Swapping antibody residues against bovine peptidoglycan recognition protein 1

The surface covered by this antibody Fv was made mostly of loops, with a few strand residues, on the N-acetylmuramoyl-L-alanine amidase domain of peptidoglycan recognition protein 1 from Bos taurus. It offered prolines, aromatic rings, exposed backbone and several charged side chains.

Target sequence: QPVRYVVVSHTAGSVCNTPASCQRQAQNVQYYHVRERGWCDVGYNFLIGEDGLVYEGRGWNTLGAHSGPTWNPIAIGISFMGNYMHRVPPASALRAAQSLLACGAARGYLTPNYEVKGHRDVQQTLSPG

Starting design: VH: QVQLQESGPGLVKPSETLSLTCTVSGFSITNGAHHWVRQAPGKGLEWLGVITYDGDSDYNTPFTSRLTISVDTSKNQFSLKLSSVTAADTAVYYCARISLPDYDHWGQGTLVTVSS VL: EIVLTQSPDFQSVTPKEKVTITCRASQSVSTVLHWYQQKPDQSPKLLIKHADELQSGIPSRFSGSGSGTDFTLTINSLEAEDAATYYCQQLYSSPVTFGQGTKLEIK

The two are predicted to dock like this:
Amino acid sequence: QPVRYVVVSHTAGSVCNTPASCQRQAQNVQYYHVRERGWCDVGYNFLIGEDGLVYEGRGWNTLGAHSGPTWNPIAIGISFMGNYMHRVPPASALRAAQSLLACGAARGYLTPNYEVKGHRDVQQTLSPG
Amino acid sequence: QVQLQESGPGLVKPSETLSLTCTVSGFSITNGAHHWVRQAPGKGLEWLGVITYDGDSDYNTPFTSRLTISVDTSKNQFSLKLSSVTAADTAVYYCARISLPDYDHWGQGTLVTVSS
Amino acid sequence: EIVLTQSPDFQSVTPKEKVTITCRASQSVSTVLHWYQQKPDQSPKLLIKHADELQSGIPSRFSGSGSGTDFTLTINSLEAEDAATYYCQQLYSSPVTFGQGTKLEIK
Repeated sequence: QPVRYVVVSHTAGSVCNTPASCQRQAQNVQYYHVRERGWCDVGYNFLIGEDGLVYEGRGWNTLGAHSGPTWNPIAIGISFMGNYMHRVPPASALRAAQSLLACGAARGYLTPNYEVKGHRDVQQTLSPG
Repeated sequence: QVQLQESGPGLVKPSETLSLTCTVSGFSITNGAHHWVRQAPGKGLEWLGVITYDGDSDYNTPFTSRLTISVDTSKNQFSLKLSSVTAADTAVYYCARISLPDYDHWGQGTLVTVSS
Repeated sequence: EIVLTQSPDFQSVTPKEKVTITCRASQSVSTVLHWYQQKPDQSPKLLIKHADELQSGIPSRFSGSGSGTDFTLTINSLEAEDAATYYCQQLYSSPVTFGQGTKLEIK
């Protein structure tokens, strides 16, 4: 069944801005989650780099570990790789996230009226139409 | 077809531990969140807690000191233990799952009576 | 803890009438509010999820609306089989909570 909610977060770690550095950063986040948190995979469904690319974590069909036991089962978790506590992700990262969510809605992974939760500064930008 | 079935003793003595198991069939519990909800006779629904397949859990505030919910993925089961029970814990106990890709399945419920 | 208050507690209704049940949250739950129907000696059954999405297999006479703190379940043209107790539930914030229930009876 399509998912109604998208939870947006950030890794609060290093930023990356090339495909090579972002692939490495996604692997580092996965390694941390597997080794330090004891999870079977990265906790996020998807990760987004400043290189403008999407990195698949658990994907569309596997329960994430990003927002706790009541939210994980009803939401797709996407995480921007970097620290965005005090700044908005750049346009390249926002466009990648928009494309991901538009694709998810078009393919039936998200409801057409999906709702974005998390960072208020990006909620309107990532919300559907 | 997804089915949930509660099992366990229907009678528990005061001060002892109430123990129930929910067996899930037709779906793997490795992809979902699993809840326990109870209903005292003639009363409304009361949420007890939730667990996800990786063992992440949360409990309703009045129960945090005496409730444990656990999961056994190899048996496709999740369980409830409620210690130090009193007559106030007499209720029908339901297990339920709310998760992707579907949202809602409930067991038939099992009455547990706390009585000497 | 988010308290959900339903109104009315009880309503006696005539078949084919429109029935409205409200659920008010003590603080915002966004759209993360569900409606359940429970008949005597049965498990709860999900009717509406996420405030306004009709669950598969539920008759279209049921609908939901609302966001934030005020929510409504509507039964458009009540049928005898709709005599039951109805509960709202929020999953926005732990602990998950239910409303106190609204019992509908047929006149």

Residues are numbered sequentially along each chain shown, not by an antibody scheme. At the start, the heavy chain lay mainly over target Leu63, Pro69, Pro73 and Ile74. The light chain covered target Arg4, Tyr5 and Trp71 and reached Glu115 and Lys117.

All structures and outcomes here were predicted by computer, and none was measured. Each variant was built on the best design so far, called the template, and compared with it.

1. Light-chain V96N, in CDR-L3, was predicted to be slightly deleterious. Valine and asparagine alike only grazed target Thr70, so the new amide found no partner. Farther off, heavy-chain Tyr53 lost its contacts with target Arg58 and Leu63, which may have contributed. The swap was dropped.

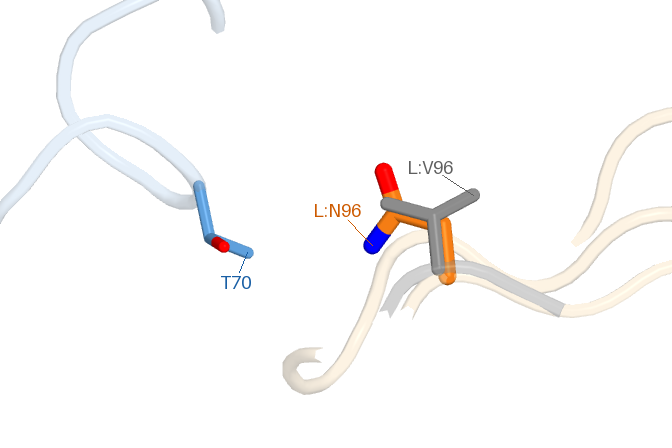
Light-chain V96N beside target Thr70, with the old side chain in gray, the new one in orange and the target in blue. Only one of the repeated predictions is pictured each time, with dashes for its possible hydrogen bonds; the text follows the consensus of the predictions, so the two can differ.

2. Heavy-chain N31Q with light-chain S30E and V32W was predicted to weaken binding greatly. In the template, heavy-chain Asn31 hydrogen-bonded to the backbone of target Asn61 and Leu63, light-chain Ser30 bonded to target Lys117, and light-chain Val32 rested against target Tyr5 and Trp71. The variant could not be placed reliably on the target. Every swap added bulk, so crowding was plausible, but none could be singled out.

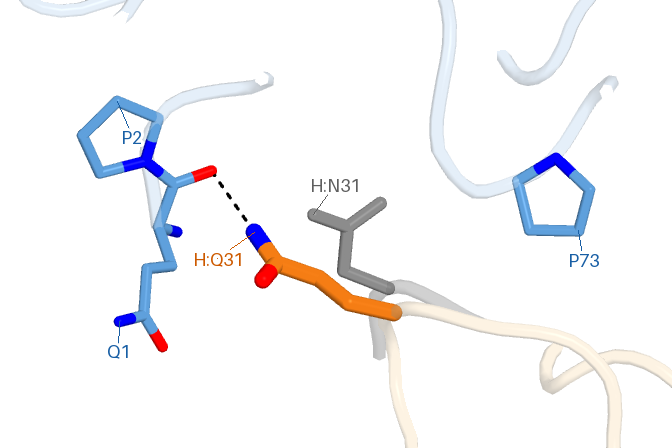
Heavy-chain N31Q with target Gln1, Pro2 and Pro73, the old binder overlaid on the new pose.

3. Heavy-chain D54W, in CDR-H2, probably underperformed in silico. Aspartate had hardly reached target Trp39 and Ala65, whereas the indole lay against both and against Leu63. However, heavy-chain Asn31 lost its hydrogen bonds and heavy-chain Ala33 left target Pro73. The new packing may have come at the expense of the neighboring loop, and it was not kept.

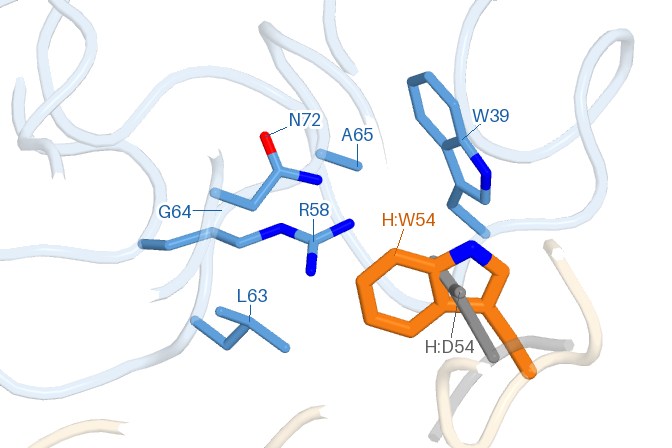
Heavy-chain D54W among target Trp39, Arg58, Leu63 and Ala65.

4. Heavy-chain L100R and D102N with light-chain T31G were predicted to be neutral together. In CDR-H3, Arg100 kept leucine's contacts with target Val3 and Pro73 and added hydrogen bonds to the backbone of target Trp60, Thr62 and Ala75, while position 102 stayed peripheral. Light-chain Gly31 retained a backbone bond to target Tyr5 but gave up threonine's side-chain bonds to Tyr5 and Glu115. Gains and losses may have cancelled, and the template stood.

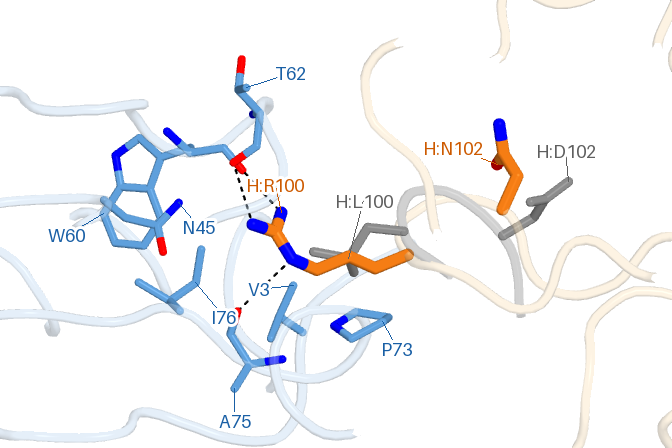
Heavy-chain L100R and D102N with target Val3, Trp60, Thr62, Pro73 and Ala75.

5. Heavy-chain G32F, in CDR-H1, was predicted to be tolerated, with no gain. Like glycine, phenylalanine only brushed target Leu63. Heavy-chain Asn31 and Tyr53 lost their hydrogen bonds to the target, perhaps offset by new packing of heavy-chain Trp47 on target Thr70 and heavy-chain Ser99 on target Pro73. The template kept its glycine.

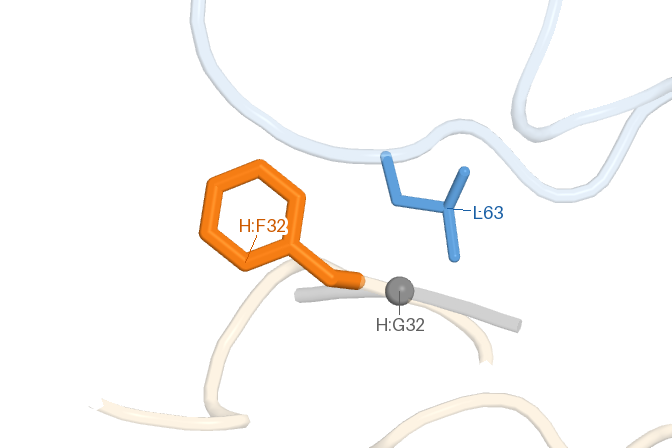
Heavy-chain G32F near target Leu63.

6. Light-chain H50Y, in CDR-L2, was predicted to be severely damaging. Histidine had nestled against target Arg4 and Tyr5 and hydrogen-bonded to the latter. With tyrosine, no dependable pose emerged. The larger ring may not have suited this spot, although there were no trustworthy new contacts to confirm that.

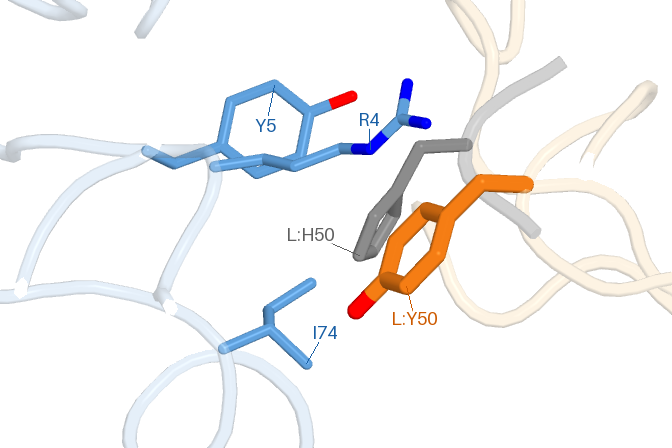
Light-chain H50Y with target Arg4, Tyr5 and Ile74.

7. Heavy-chain G32A and D58E with light-chain Q55E outperformed the template in silico. In CDR-H2, Asp58 had scarcely reached target Pro69, but glutamate, longer by a methylene, packed against it and hydrogen-bonded to target Thr70. Heavy-chain Ala32 remained marginal, and light-chain Glu55 made no lasting contact. The added reach was the likeliest explanation, though the swaps were not separated. All three entered the template.

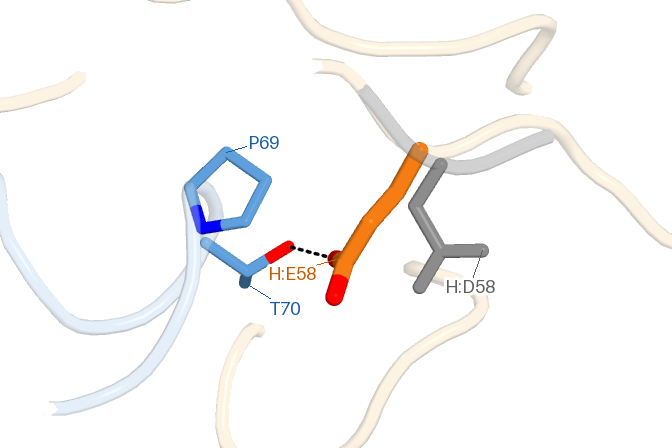
Heavy-chain D58E beside target Pro69 and Thr70.

8. Heavy-chain E58I was predicted to be highly deleterious. Glutamate's contacts with target Pro69 and Thr70 gave way to an uncertain placement of the whole antibody. A lost hydrogen bond seemed an incomplete explanation, since aspartate had supported a pose without it. A branched, nonpolar side chain may have been a poor match for a site that accepted both acids.

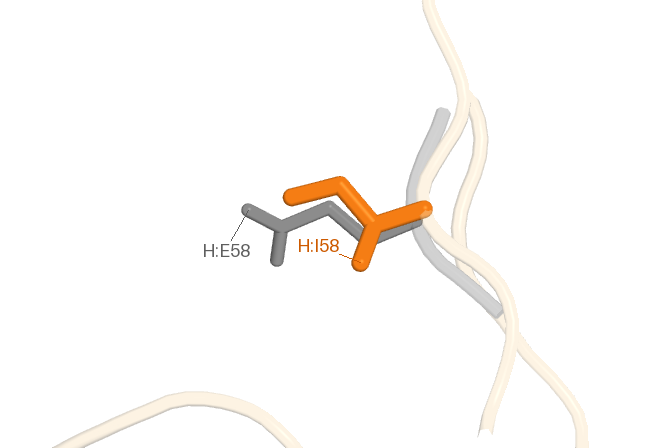
Heavy-chain E58I, with the old binder overlaid on the new pose and no target residue near enough to draw.

9. Heavy-chain P101G, in CDR-H3, was predicted to strengthen binding. Proline had made a backbone hydrogen bond with target Gln1, whereas glycine only skimmed that end of the target chain and Pro73. Its neighbors rearranged, shedding some contacts while heavy-chain Ile98, Leu100 and Tyr103 gained packing on target Pro73, Leu63 and Ile74, respectively. Removing the rigid ring may have let the loop settle better. This variant became the template.

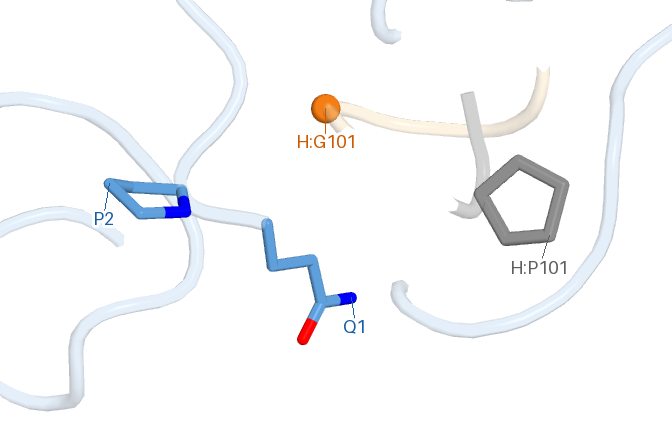
Heavy-chain P101G with target Gln1 and Pro2, the old binder overlaid on the new pose.

10. Heavy-chain N31Y, L100W and G101S underperformed by a wide margin in silico. Tyr31 still touched target Thr62 but lacked asparagine's bonds to the target backbone. Trp100 spread over more surface than leucine, including target Thr62, Ile74 and Ile76, yet its backbone bond moved from target Pro73 to Gln1. Ser101 made little contact, and heavy-chain Ile98 and Tyr103 lost their packing. Broader coverage by one residue apparently did not repay the losses around it.

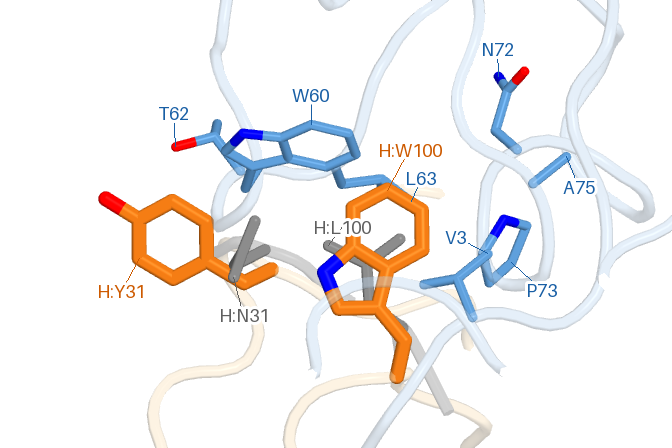
Heavy-chain L100W and N31Y with target Val3, Thr62, Leu63 and Pro73.

11. Heavy-chain N31L and D56W with light-chain H50W were predicted to be very harmful. Heavy-chain Trp56 extended aspartate's contact with target Pro69 to Trp39 and the stretch from Ala65 to Gly68. Light-chain Trp50 packed against target Arg4, Tyr5 and Ile74 without histidine's hydrogen bond. Heavy-chain Leu31 had no stable contact, and heavy-chain Leu100 left target Val3 and Leu63. Trading polar contacts for nonpolar bulk may have been the shared problem.

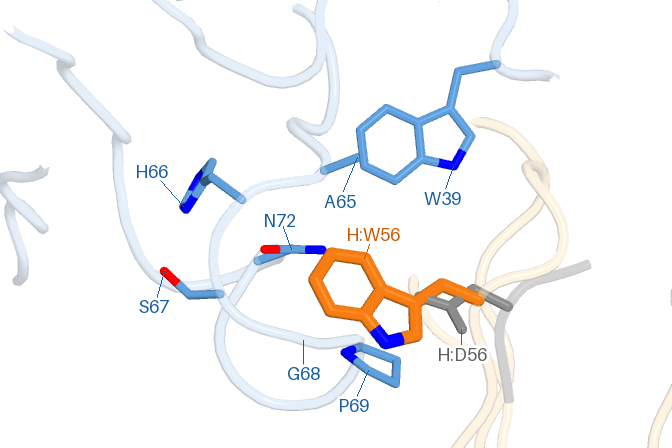
Heavy-chain D56W with target Trp39 and the stretch from Ala65 to Pro69.

12. Heavy-chain H34Y, in CDR-H1, was predicted to be beneficial. Neither side chain made a lasting contact with the target, but heavy-chain Gly101 gained a backbone-to-backbone hydrogen bond with target Pro73. The effect was presumably indirect, perhaps through support of CDR-H3 from within the antibody. Tyr34 was carried forward.

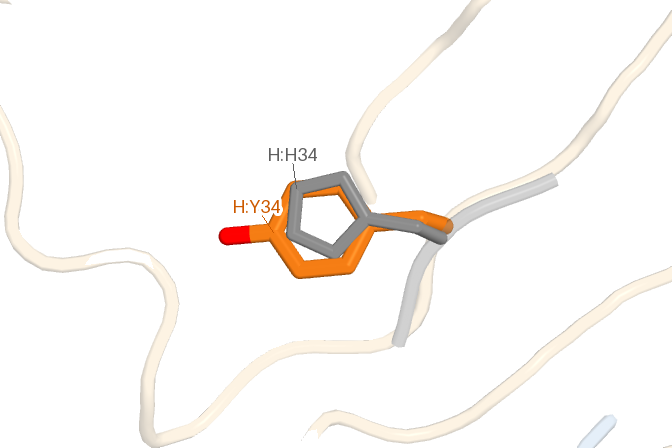
Heavy-chain H34Y, with no target residue close enough to be shown.

13. Heavy-chain S57T, I98V and L100R were predicted to weaken binding. Thr57 and Val98 behaved much like their predecessors, near target Pro69 and on Pro73. Arg100 hydrogen-bonded to target Gln1 and Asn61 but surrendered leucine's packing on Val3 and Leu63. Heavy-chain Glu58 also lost its bond to target Thr70. New polar contacts, including a salt bridge from heavy-chain Asp54 to target Arg58, seemingly fell short of compensating.

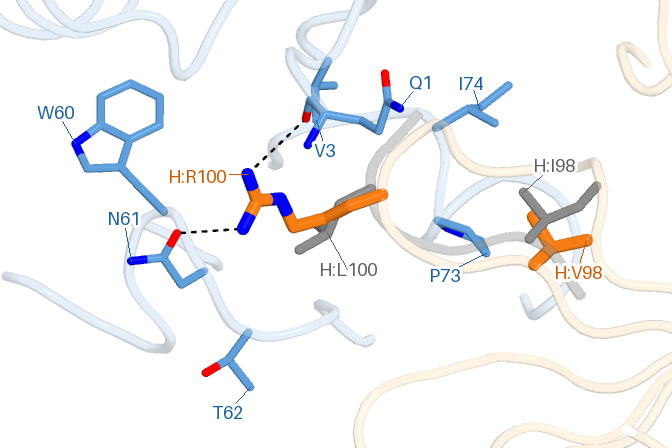
Heavy-chain L100R and I98V with target Gln1, Val3, Asn61 and Pro73.

14. The variant combining heavy-chain S99G and L100R with light-chain L91I underperformed in silico. Arg100 bonded to the backbone of target Trp60 but lacked leucine's packing on Leu63 and its backbone bond with Pro73. Gly99 stayed marginal, while light-chain Ile91 gained packing on target Ile74. Heavy-chain Glu58 again lost its bond to target Thr70. Arginine may have suited this template less well than the one in variant 4, but it was never tested alone.

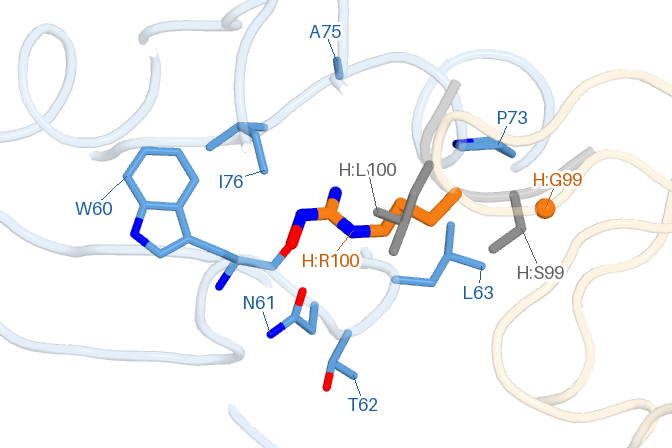
Heavy-chain L100R and S99G with target Trp60, Asn61, Thr62 and Pro73.

15. Light-chain Y92F, in CDR-L3, was predicted to be harmless but no better. Phenylalanine preserved both the packing and the backbone hydrogen bond with target Trp71, and it also reached target Thr125. The tyrosine hydroxyl therefore appeared dispensable. The template was unchanged.

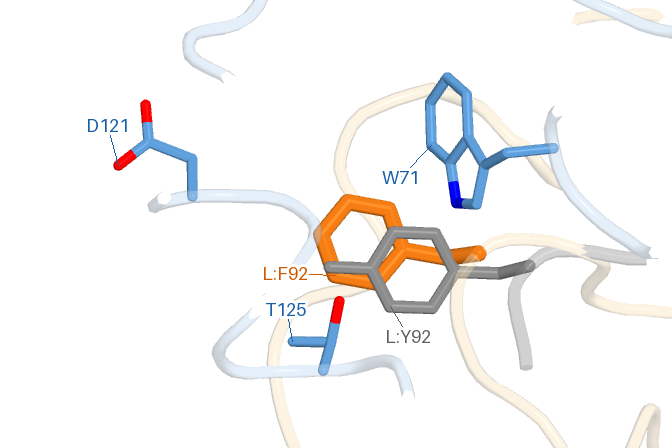
Light-chain Y92F with target Trp71, Asp121 and Thr125.

16. For light-chain L91Y, the predicted effect was neutral. Leucine had only brushed the target, whereas tyrosine packed against target Thr70 and Ile74 and bonded to the Thr70 backbone. Meanwhile, heavy-chain Leu100 left target Val3 and light-chain Ser30 lost a bond to target Glu115, possibly cancelling the gain. Leucine stayed.

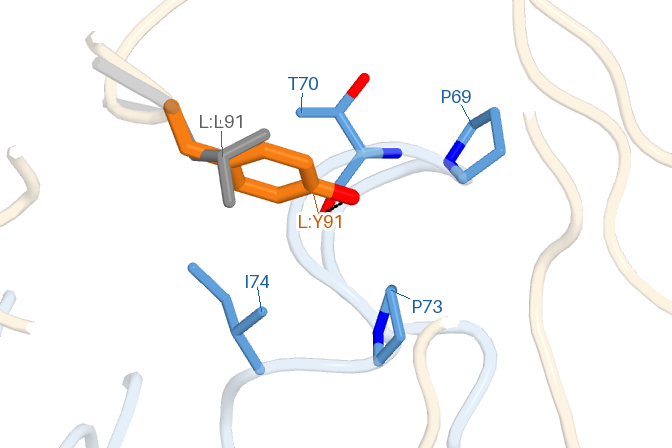
Light-chain L91Y with target Pro69, Thr70, Pro73 and Ile74.

17. Heavy-chain N31Y, this time alone, was predicted to be deleterious. The ring kept contact with target Thr62 but did not replace the amide's hydrogen bonds to the backbone of target Asn61 and Leu63. The bond between heavy-chain Gly101 and target Pro73 also disappeared. This suggested that a compact amide suited the exposed backbone better, although variant 5 had lost the same asparagine bonds at no net cost.

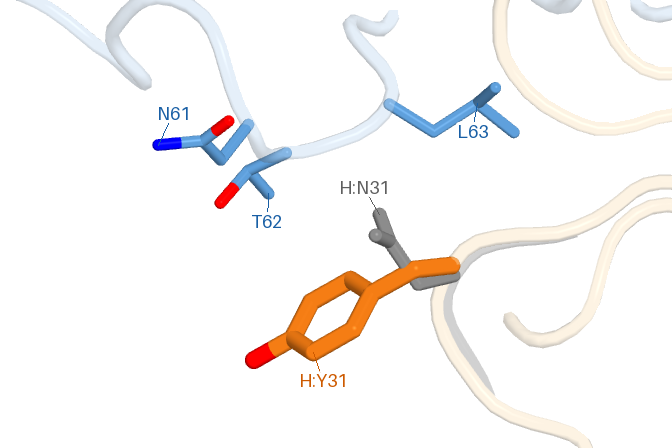
Heavy-chain N31Y beside target Asn61, Thr62 and Leu63.

18. Heavy-chain A32V, A33V and V50Q were predicted to be strongly damaging. Val32 remained peripheral, Val33 added target Pro69 to alanine's contact with Pro73, and Gln50 stayed on Pro69 while gaining a bond to target Thr70. However, heavy-chain Asn31 lost its bonds to the target backbone and heavy-chain Asp56 left target Pro69. The larger side chains may together have displaced CDR-H1 and CDR-H2.

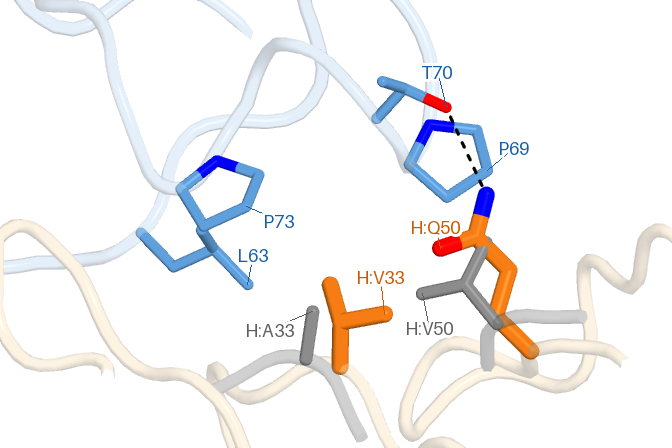
Heavy-chain A33V and V50Q with target Leu63, Pro69, Thr70 and Pro73.

The best design overall was variant 12, carrying heavy-chain G32A, H34Y, D58E and P101G and light-chain Q55E. It far outperformed the starting design in silico, and its interface was predicted with confidence.

Final design: VH: QVQLQESGPGLVKPSETLSLTCTVSGFSITNAAYHWVRQAPGKGLEWLGVITYDGDSEYNTPFTSRLTISVDTSKNQFSLKLSSVTAADTAVYYCARISLGDYDHWGQGTLVTVSS VL: EIVLTQSPDFQSVTPKEKVTITCRASQSVSTVLHWYQQKPDQSPKLLIKHADELESGIPSRFSGSGSGTDFTLTINSLEAEDAATYYCQQLYSSPVTFGQGTKLEIK

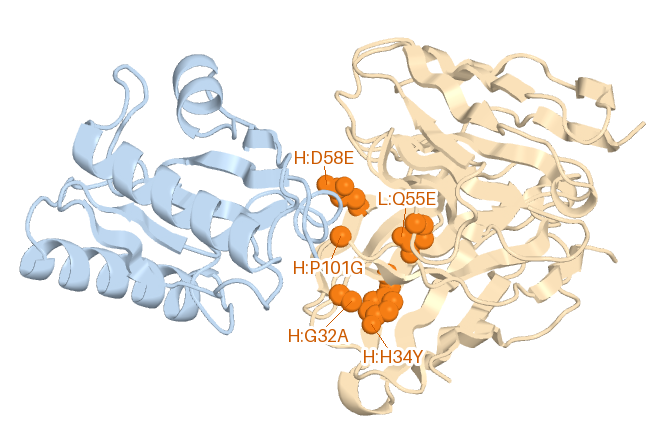
The final complex, with the target in pale blue, the binder in pale orange and the side chains changed from the start as orange spheres.

The predictions favored a heavy chain fitted closely around target Pro69 and Pro73. Heavy-chain Val50, Thr52, Asp56 and Glu58 surrounded Pro69, with position 58 apparently best served by an acid long enough to reach target Thr70. Heavy-chain Ala33 and Ile98 supplied aliphatic packing on Pro73, and heavy-chain Tyr103 laid a ring against target Ile74. Leucine at heavy-chain position 100 covered target Val3, Asn61 and Leu63 and, together with a flexible glycine at 101, bonded to the Pro73 backbone. The heavy chain also did best with a small amide at 31, facing target backbone, and tyrosine at 34, outside the contact surface.

On the light chain, the favored design kept small hydroxyl side chains at 30 and 31 for target Tyr5, Glu115 and Lys117, valine at 32 for target Tyr5 and Trp71, and histidine at 50 against target Arg4 and Tyr5. Acids at light-chain 52 and 53 formed salt bridges with Arg4, though neither was varied. Either tyrosine or phenylalanine served at light-chain 92 against target Trp71.

The predictions argued most directly against tyrosine at heavy-chain 31 or light-chain 50 and isoleucine at heavy-chain 58. They also disfavored enlarging several interface residues at once, and no combination containing arginine or tryptophan at heavy-chain 100 improved on its template. Extra contacts from a bigger side chain repeatedly came with losses elsewhere, so a swap was best judged by its effect on the whole interface.